Shaping a minibinder against an EthD domain

A phenylalanine on one helix of the EthD domain-containing protein from Alphaproteobacteria offers a binder a broad, oily ring to lean against. Around it lies a mostly nonpolar helical surface, bordered by an acidic loop. Our binder is a 67-residue miniprotein that meets this site with two helices. Everything said here about structure and binding comes from computational prediction rather than measurement.

Target sequence: MIKVTILYPNTPGSKFDFDYYLSVHMPLSIARLGAAMTSITVERVVDPGAPWPSPQYTAICSFICESRAAYEAAFFPHMAELQADIPNYTDTEQVVLVSEIAIDHCTPATPADWTIAHA

Starting binder: QLSPERRRRRIRATLRWFRRYGRRLRAEGASEEARRLLRRQLREFREYYRRDPEVRREAEALLREFN

Co-folded model of the target and the binder:
């Protein structure tokens, strides 16, 4: 299993329309690729403030696919449509990471623990 | 809303992505089916921006490169 992570840079003057991304681009992407993606997370990066530096990314999308080949087979027939929508929400050039999942374990919750689930 | 200049700059980033992918397919000796899919996607992308002569010209150059 692999994880695809898409990172949108946060550089001076760059634009990212998060509302368009969530309401238009992501529904389109899910409609085209959804069968190949087993899990989808979209994150708005927050600025943690001093002493940490300003974050290098403003938005993150990640999802899991069975393999790189399965991802490419699902994406490539739709690459023109999906890529043509990008200027409607950002002027940044996204960074795409493909990772092999080494550990995929959901720790049983203790009363104060995190939650990965999404509503 | 992006300015026309910023939109075109972003569109060119996608064209660079298409070029890198096409060159990967050529270097790997990819199947005719994979190369045909790339050309079909390039033609579709050109259609999305048919009213922009610069984008159309760049997309057509890529179609010639990956003929």
């Amino acid at each position: 299993m692999i994880k695809v992570t898409i990172l949108y840079p946060n550089t001076p003057g760059s634009k990212f329309d998060f509302d368009y991304y969530l309401s238009v681009h992501m529904p389109l992407s899910i409609a085209r690729l959804g069968a190949a993606m087993t899990s989808i997370t979209v994150e708005r990066v927050v600025d943690p403030g001093a002493p940490w530096p300003s974050p290098q990314y403003t938005a993150i999308c990640s999802f899991i696919c069975e393999s790189r080949a399965a991802y490419e087979a699902a994406f490539f027939p739709h690459m023109a449509e999906l890529q043509a929508d990008i200027p409607n929400y950002t002027d940044t050039e996204q960074v795409v990471l493909v990772s092999e999942i080494a550990i995929d374990h959901c720790t049983p919750a203790t009363p104060a623990d995190w939650t990965i689930a999404h509503a | 809303q992006l300015s026309p200049e910023r939109r075109r700059r972003r569109i060119r980033a996608t064209l660079r992505w298409f070029r890198r992918y096409g060159r990967r397919l050529r270097a790997e000796g990819a199947s005719e089916e994979a190369r045909r899919l790339l050309r079909r996607q390039l033609r579709e992308f050109r259609e999305y921006y048919r009213r922009d002569p610069e984008v159309r010209r760049e997309a057509e150059a890529l179609l010639r490169e990956f003929n």

That phenylalanine is the target's F76. Initially, the binder's first helix reaches from the target's D91 and E93 to its F76 and E72, while the second covers target residues F76 to A84. Every mutation is in the binder, and each step is built on and compared with the best design so far, called the reference.

Step 1. What happens with R10N and W17Y, both in the first helix? Result: a large predicted loss. Asparagine keeps the arginine's contacts with target P87 and the T92 backbone but gives up I86, D91 and Q94. Tyrosine trades the tryptophan's packing against target F75, F76 and M79 for hydrogen bonds to E93 and the Q94 backbone. Either retreat from nonpolar surface could be responsible.

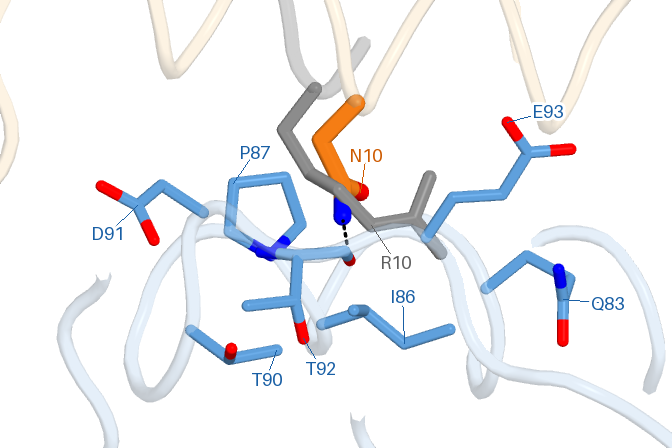
R10N near target I86, P87, D91 and T92, with the old side chain gray, the new one orange and target residues blue. These views use one predicted model apiece and draw its polar contacts as dashes; the text follows the consensus of the predictions, so the two can differ.

Step 2. How do Y21I and R24Y fare, farther along that helix? Result: the modelled interface deteriorates sharply. The mutations remove an aromatic ring from target F76 and M79 and a salt bridge from target E72. The variant cannot be placed reliably, so its own contacts are unknown.

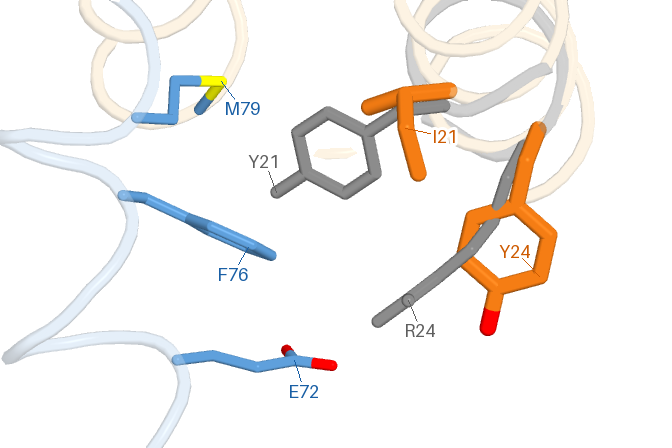
Y21I and R24Y overlaid on the earlier pose, beside target E72, F76 and M79.

Step 3. What does removing a hydroxyl from the second helix, with Y48F, do? Result: it is predicted to be tolerated, ranking about level, and the reference stays. The ring still lies against target E81 and A84 and also meets A80, suggesting that the hydroxyl contributes little.

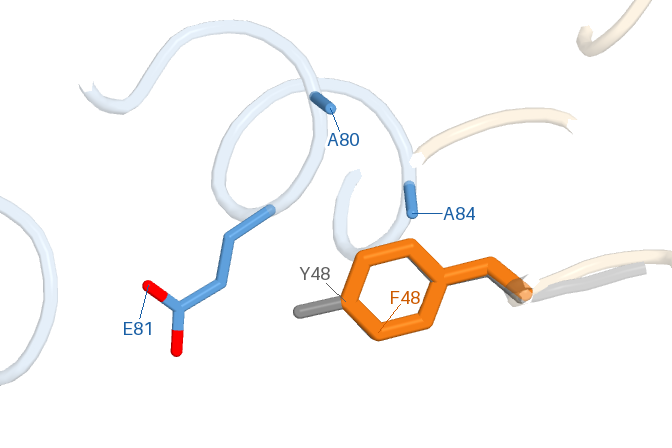
Y48F beside target A80, E81 and A84.

Step 4. What comes of combining R16K, R24T, Q41V and F45M? Result: the variant ranks far lower, without a dependable binding mode. In the reference, the two arginines pair with target E93 and E72, and binder F45 covers target A80, Q83 and A84. Binder Q41 hydrogen-bonds to the target backbone at P77, M79 and A80. A valine side chain cannot do that, which is one possible cause among several.

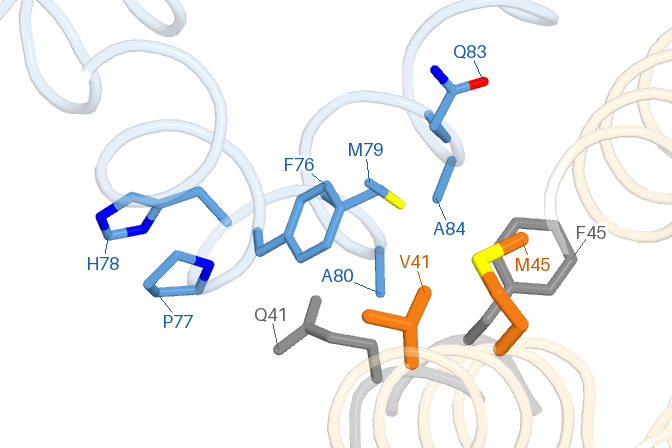
Q41V and F45M along the target stretch from F76 to A84.

Step 5. What about R7Y, L37I, Y48L and Y49N? Result: the set is predicted to be severely damaging, and its placement is uncertain. It replaces an arginine that hydrogen-bonds to target N88 and the P87 backbone, along with three second-helix residues resting on target F76, P77, E81 and A84. Their separate effects cannot be untangled.

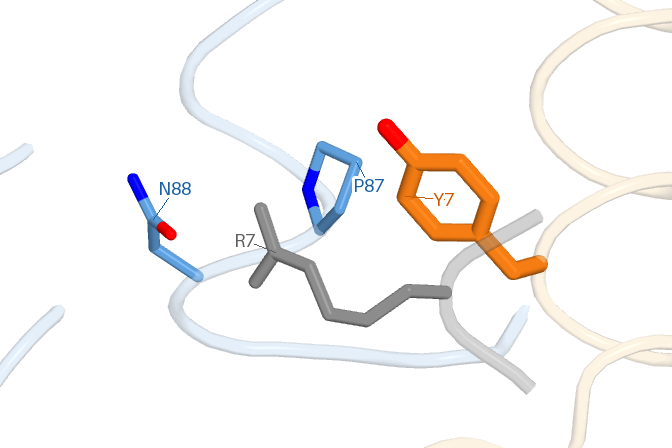
R7Y beside target P87 and N88.

Step 6. How does L37E, which puts a charge on the second helix, compare? Result: a predicted gain, and this becomes the reference. Leucine contacts target F76 and P77, whereas glutamate keeps only F76. Meanwhile, binder L38 comes against target F76, and binder W17 against target Q83. The glutamate forms no salt bridge with the target, so the benefit may come from how other residues settle.

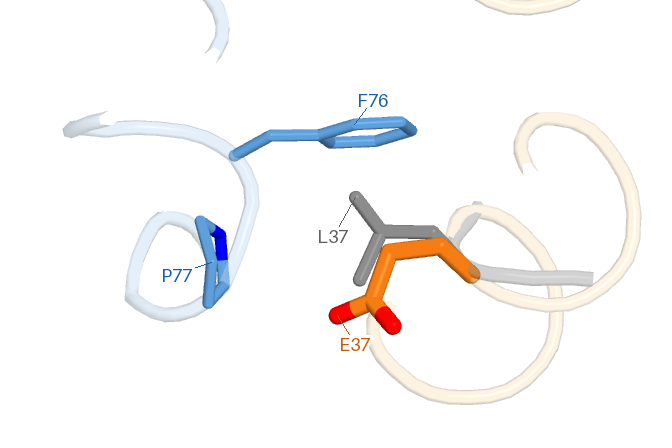
L37E beside target F76 and P77.

Step 7. Where do R6H, Y21W, R40Y and E44L take the design? Result: it ranks far lower. Histidine replaces a salt bridge to target D91 with a hydrogen bond and lets go of the G13 backbone, although binder R9 now pairs with D91. The new tryptophan still covers target F76 and M79, but the leucine only grazes A80 and the tyrosine finds no lasting partner. The contacts gained in step 6 also disappear, which may contribute.

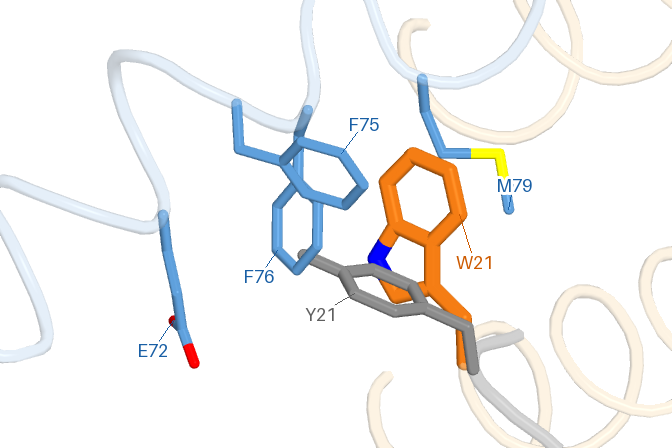
Y21W among target E72, F75, F76 and M79.

Step 8. What do two added rings, L25F and R40Y, bring? Result: a predicted loss. Phenylalanine rests against target F76, which the leucine only brushed, while tyrosine again makes no stable contact. Binder W17 leaves target F75, M79 and Q83 and meets V96 instead, so extra bulk may be disturbing the existing packing.

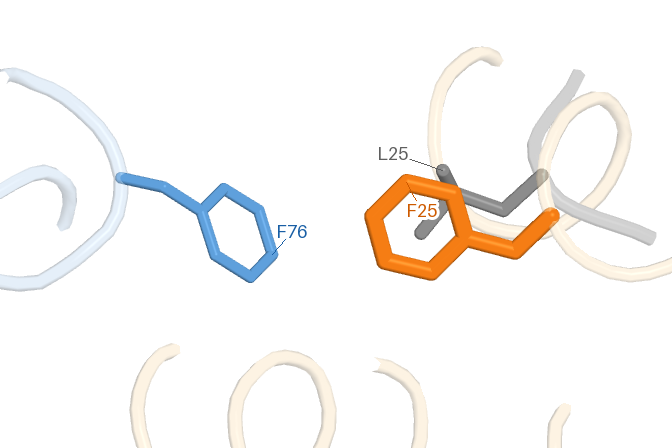
L25F beside target F76.

Step 9. How does the pair R10Y and Y21M perform? Result: the modelled interface deteriorates badly, leaving no trustworthy pose. Binder R10 normally lies along target I86, P87 and D91 and hydrogen-bonds to Q94 and the T92 backbone. Tyrosine probably cannot fill both roles, though losing the ring at binder position 21 may matter too.

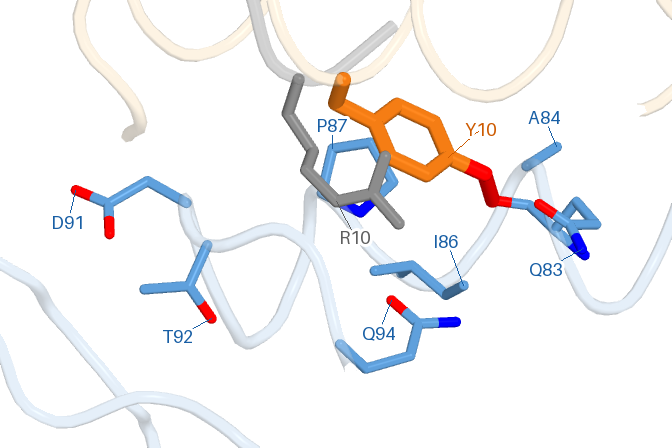
R10Y near target I86, P87, D91, T92 and Q94.

Step 10. What follows from R6E and T14S in the first helix? Result: the pair is predicted to be advantageous and is carried forward. Reversing the charge switches the salt bridge from target D91 to target K15, although it leaves the glutamate near the like charge of D91. The backbone of binder Q1 also bonds to that lysine. Serine preserves threonine's hydrogen bond to target Q83, which binder F18 now touches. Engaging the lysine is a plausible explanation, but neither mutation is tested alone.

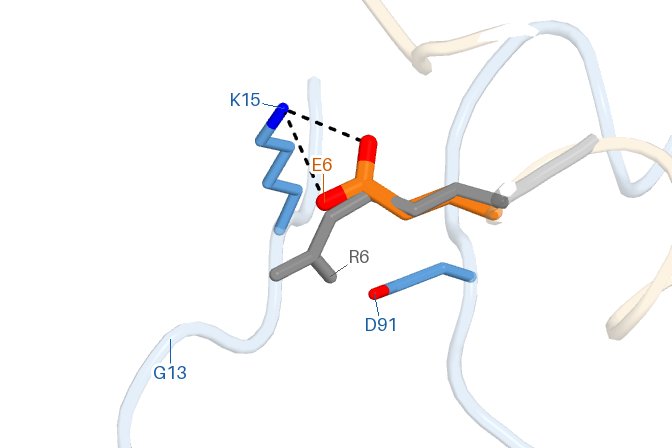
R6E beside target G13, K15 and D91.

Step 11. What is the effect of Q1E, W17Y, E37M and Q41F? Result: a large predicted loss, with no reliable placement. The replaced residues contact target K15 and the surface from F75 to Q83. As in step 4, binder position 41 loses its ability to hydrogen-bond to the target backbone, and as in step 1, position 17 becomes tyrosine. Both are suspects.

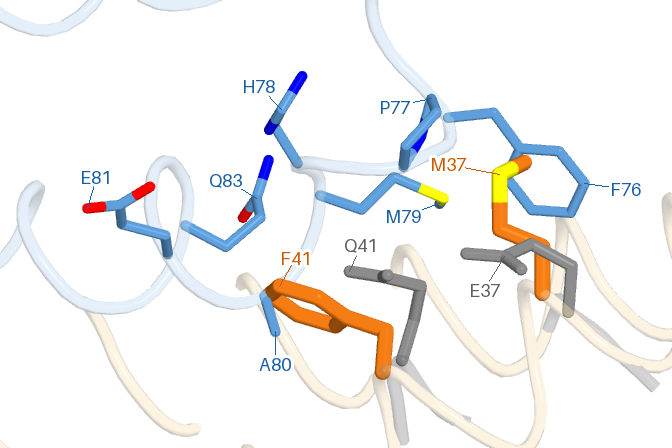
Q41F and E37M overlaid on the earlier pose, near target F76, P77, M79 and A80.

Step 12. How do Y21W and Y48F behave together? Result: the ranking is essentially unchanged, and the reference stands. Tryptophan covers target F76 and M79 as tyrosine does, and phenylalanine repeats its contacts from step 3. Contacts gained and lost elsewhere seem to balance. This suggests that Y21W alone does not explain step 7.

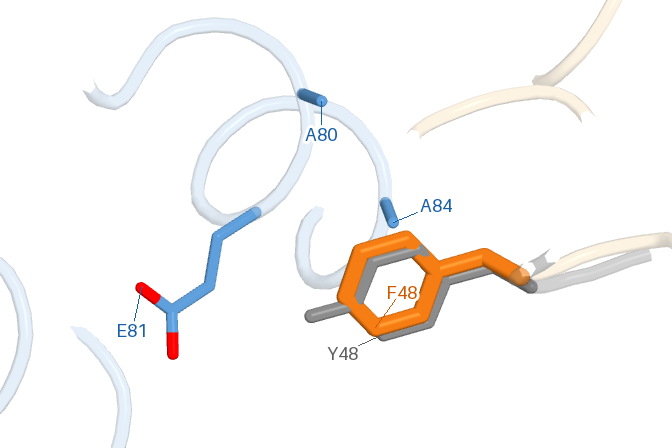
Y48F with target A80, E81 and A84.

Step 13. What do Q1N, R9V, A13E and A34E change? Result: the variant ranks far lower and has no convincing pose. Binder Q1 bonds to target K15 through its backbone, while binder R9 and A34 have little contact to lose. Binder A13 sits against target E93, however, so a glutamate there could bring both crowding and repulsion.

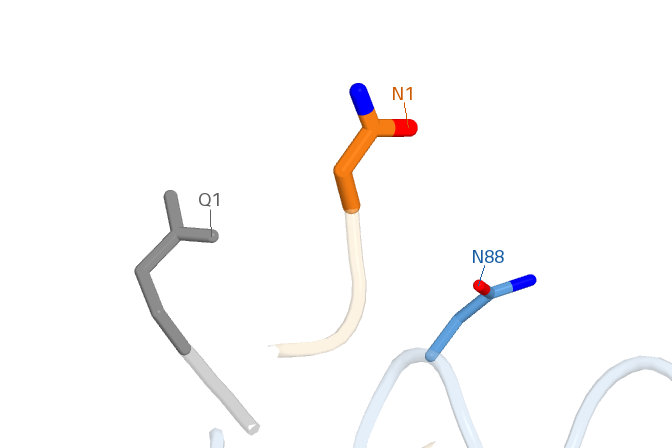
Q1N overlaid on the earlier pose, near target N88.

Step 14. What if E37K alone reverses a charge on the second helix? Result: it is predicted to be highly damaging, and the binding mode becomes uncertain. At this position glutamate outranks both leucine and lysine. Charge may matter, but the glutamate's contact with the uncharged target F76 does not explain why.

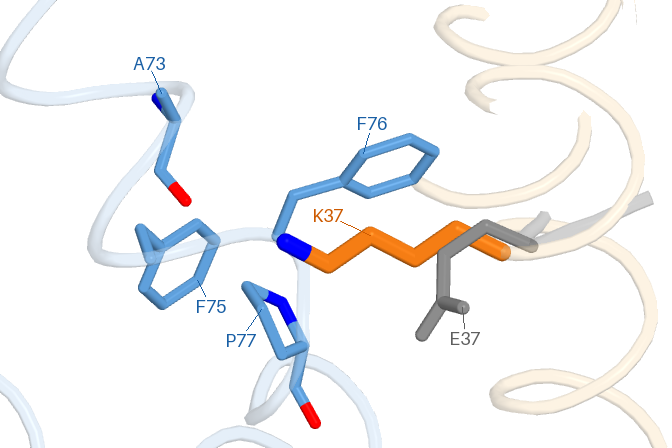
E37K overlaid on the earlier pose, near target A73, F75, F76 and P77.

Step 15. How does R10Y do alongside E44R? Result: another large predicted loss without a dependable pose. E44R reverses a charge beside target A80, while R10Y again removes the arginine that reaches target T92 and Q94. Every replacement of binder R10 so far accompanies a steep drop, though always with a second mutation.

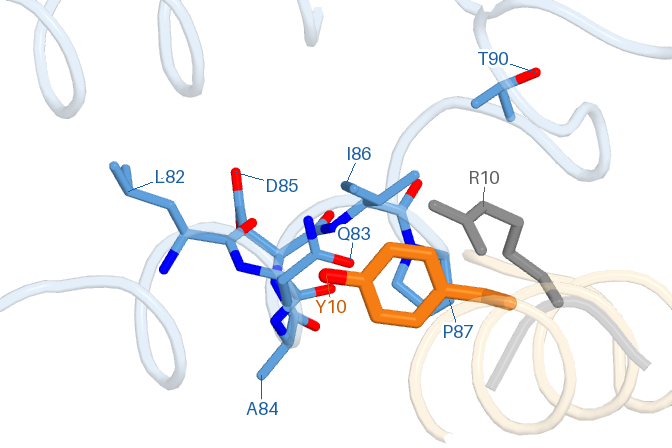
R10Y overlaid on the earlier pose, near target Q83, I86, P87 and T90.

Step 16. What happens when Y21G and R24A trim two side chains? Result: the design ranks lower. Packing against target F76 and M79 vanishes at these positions, as does the salt bridge to E72. Removing a like charge near target R68 apparently does not compensate. The drop is milder than in step 2, hinting that ill-fitting side chains cost more than small ones, although the references differ.

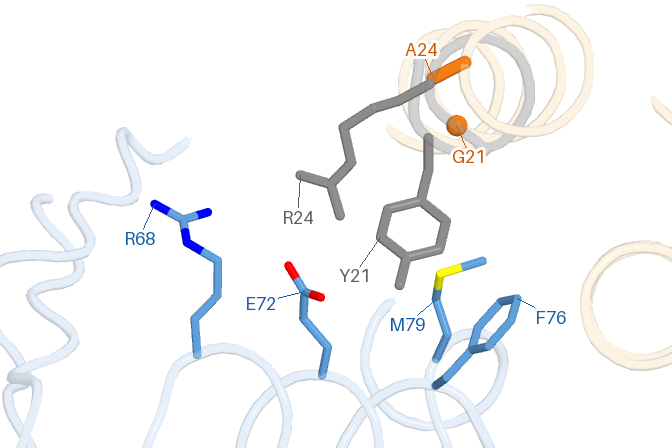
Y21G and R24A beside target R68, E72, F76 and M79.

Step 17. Where do F18V, E37L, E44Y and Y48T lead? Result: the modelled interface deteriorates greatly, and the binder adopts a different pose. The original residues contact the target between F76 and A84. Now valine meets target P27, leucine meets D19, Y20 and V24, and tyrosine hydrogen-bonds to R32, while threonine has no steady partner. Shrinking two aromatic residues may have loosened the original fit.

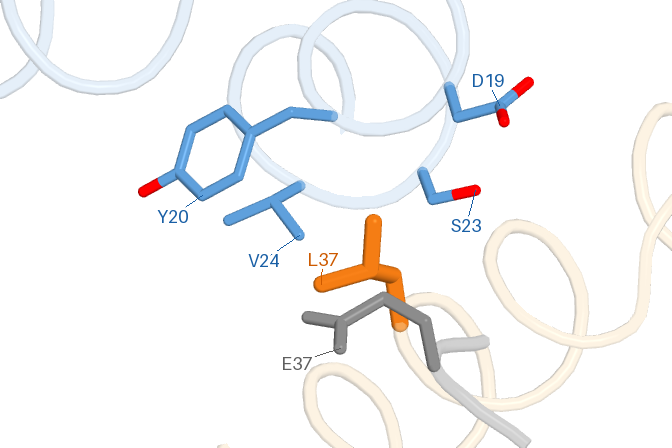
E37L with the old binder overlaid on the new pose, near target D19, Y20, S23 and V24.

Step 18. What do W17L, E44I, Y49F and R51K do together? Result: the modelled interface improves, and the variant becomes the reference. Leucine keeps the tryptophan's contacts with target M79 and Q83 but not F75. Isoleucine takes over from glutamate against target A80, and phenylalanine stays on target A84 without tyrosine's hydrogen bond to its backbone. Binder position 51 has no steady contact either way. Nonpolar side chains may suit this surface better, but no new contact explains the gain and no single mutation can claim it.

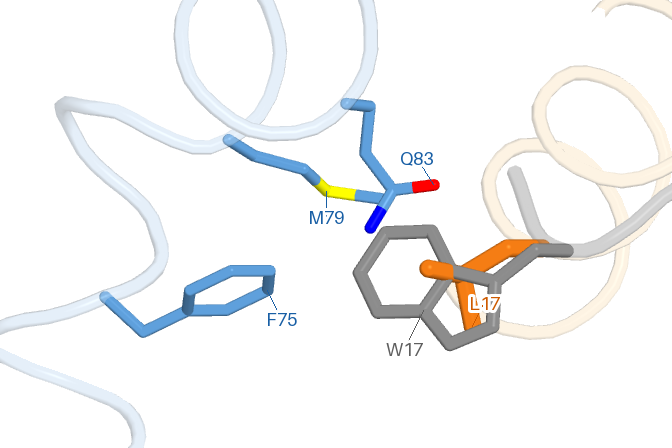
W17L beside target F75, M79 and Q83.

This design is the best overall. It carries R6E, T14S, W17L, L37E, E44I, Y49F and R51K, ranks far higher than the start, and has a confidently predicted interface.

Final binder: QLSPEERRRRIRASLRLFRRYGRRLRAEGASEEARRELRRQLRIFREYFRKDPEVRREAEALLREFN

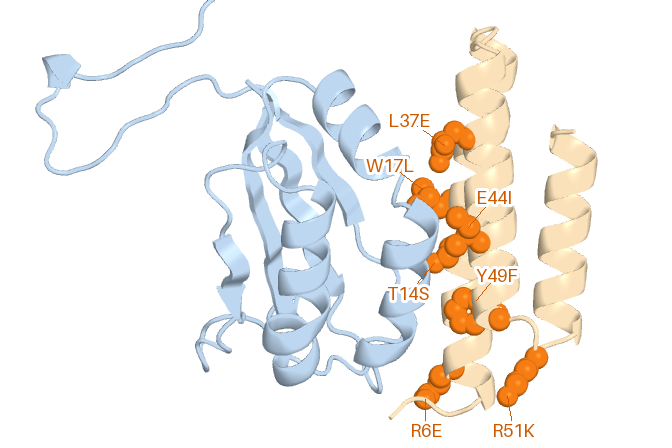
The final complex, with the target pale blue, the binder pale orange and side chains that differ from the start as orange spheres.

So what does this target want? At the polar end of the site, the predictions favor arginine at binder position 10, lying along target I86 and P87 and bonding to T92 and Q94. In the best design, binder R7, R9 and R16 engage target N88, D91 and E93, respectively. Glutamate at binder position 6, facing target K15, is favored together with serine at 14, facing target Q83.

Over the target's F76, M79, A80 and A84, the predictions favor nonpolar cover: leucine at binder position 17, isoleucine at 44, and aromatic rings at 18, 21, 45, 48 and 49, with some freedom of ring type at 21 and 48. They also favor glutamate at 37, glutamine at 41 to bond to the target backbone, and arginine at 24 to pair with target E72.

The clearest thing they disfavor is lysine at binder position 37. Replacing binder R10 or Q41, or introducing tyrosine at 17 or glutamate at 13, also looks risky, although that evidence comes only from combined mutations.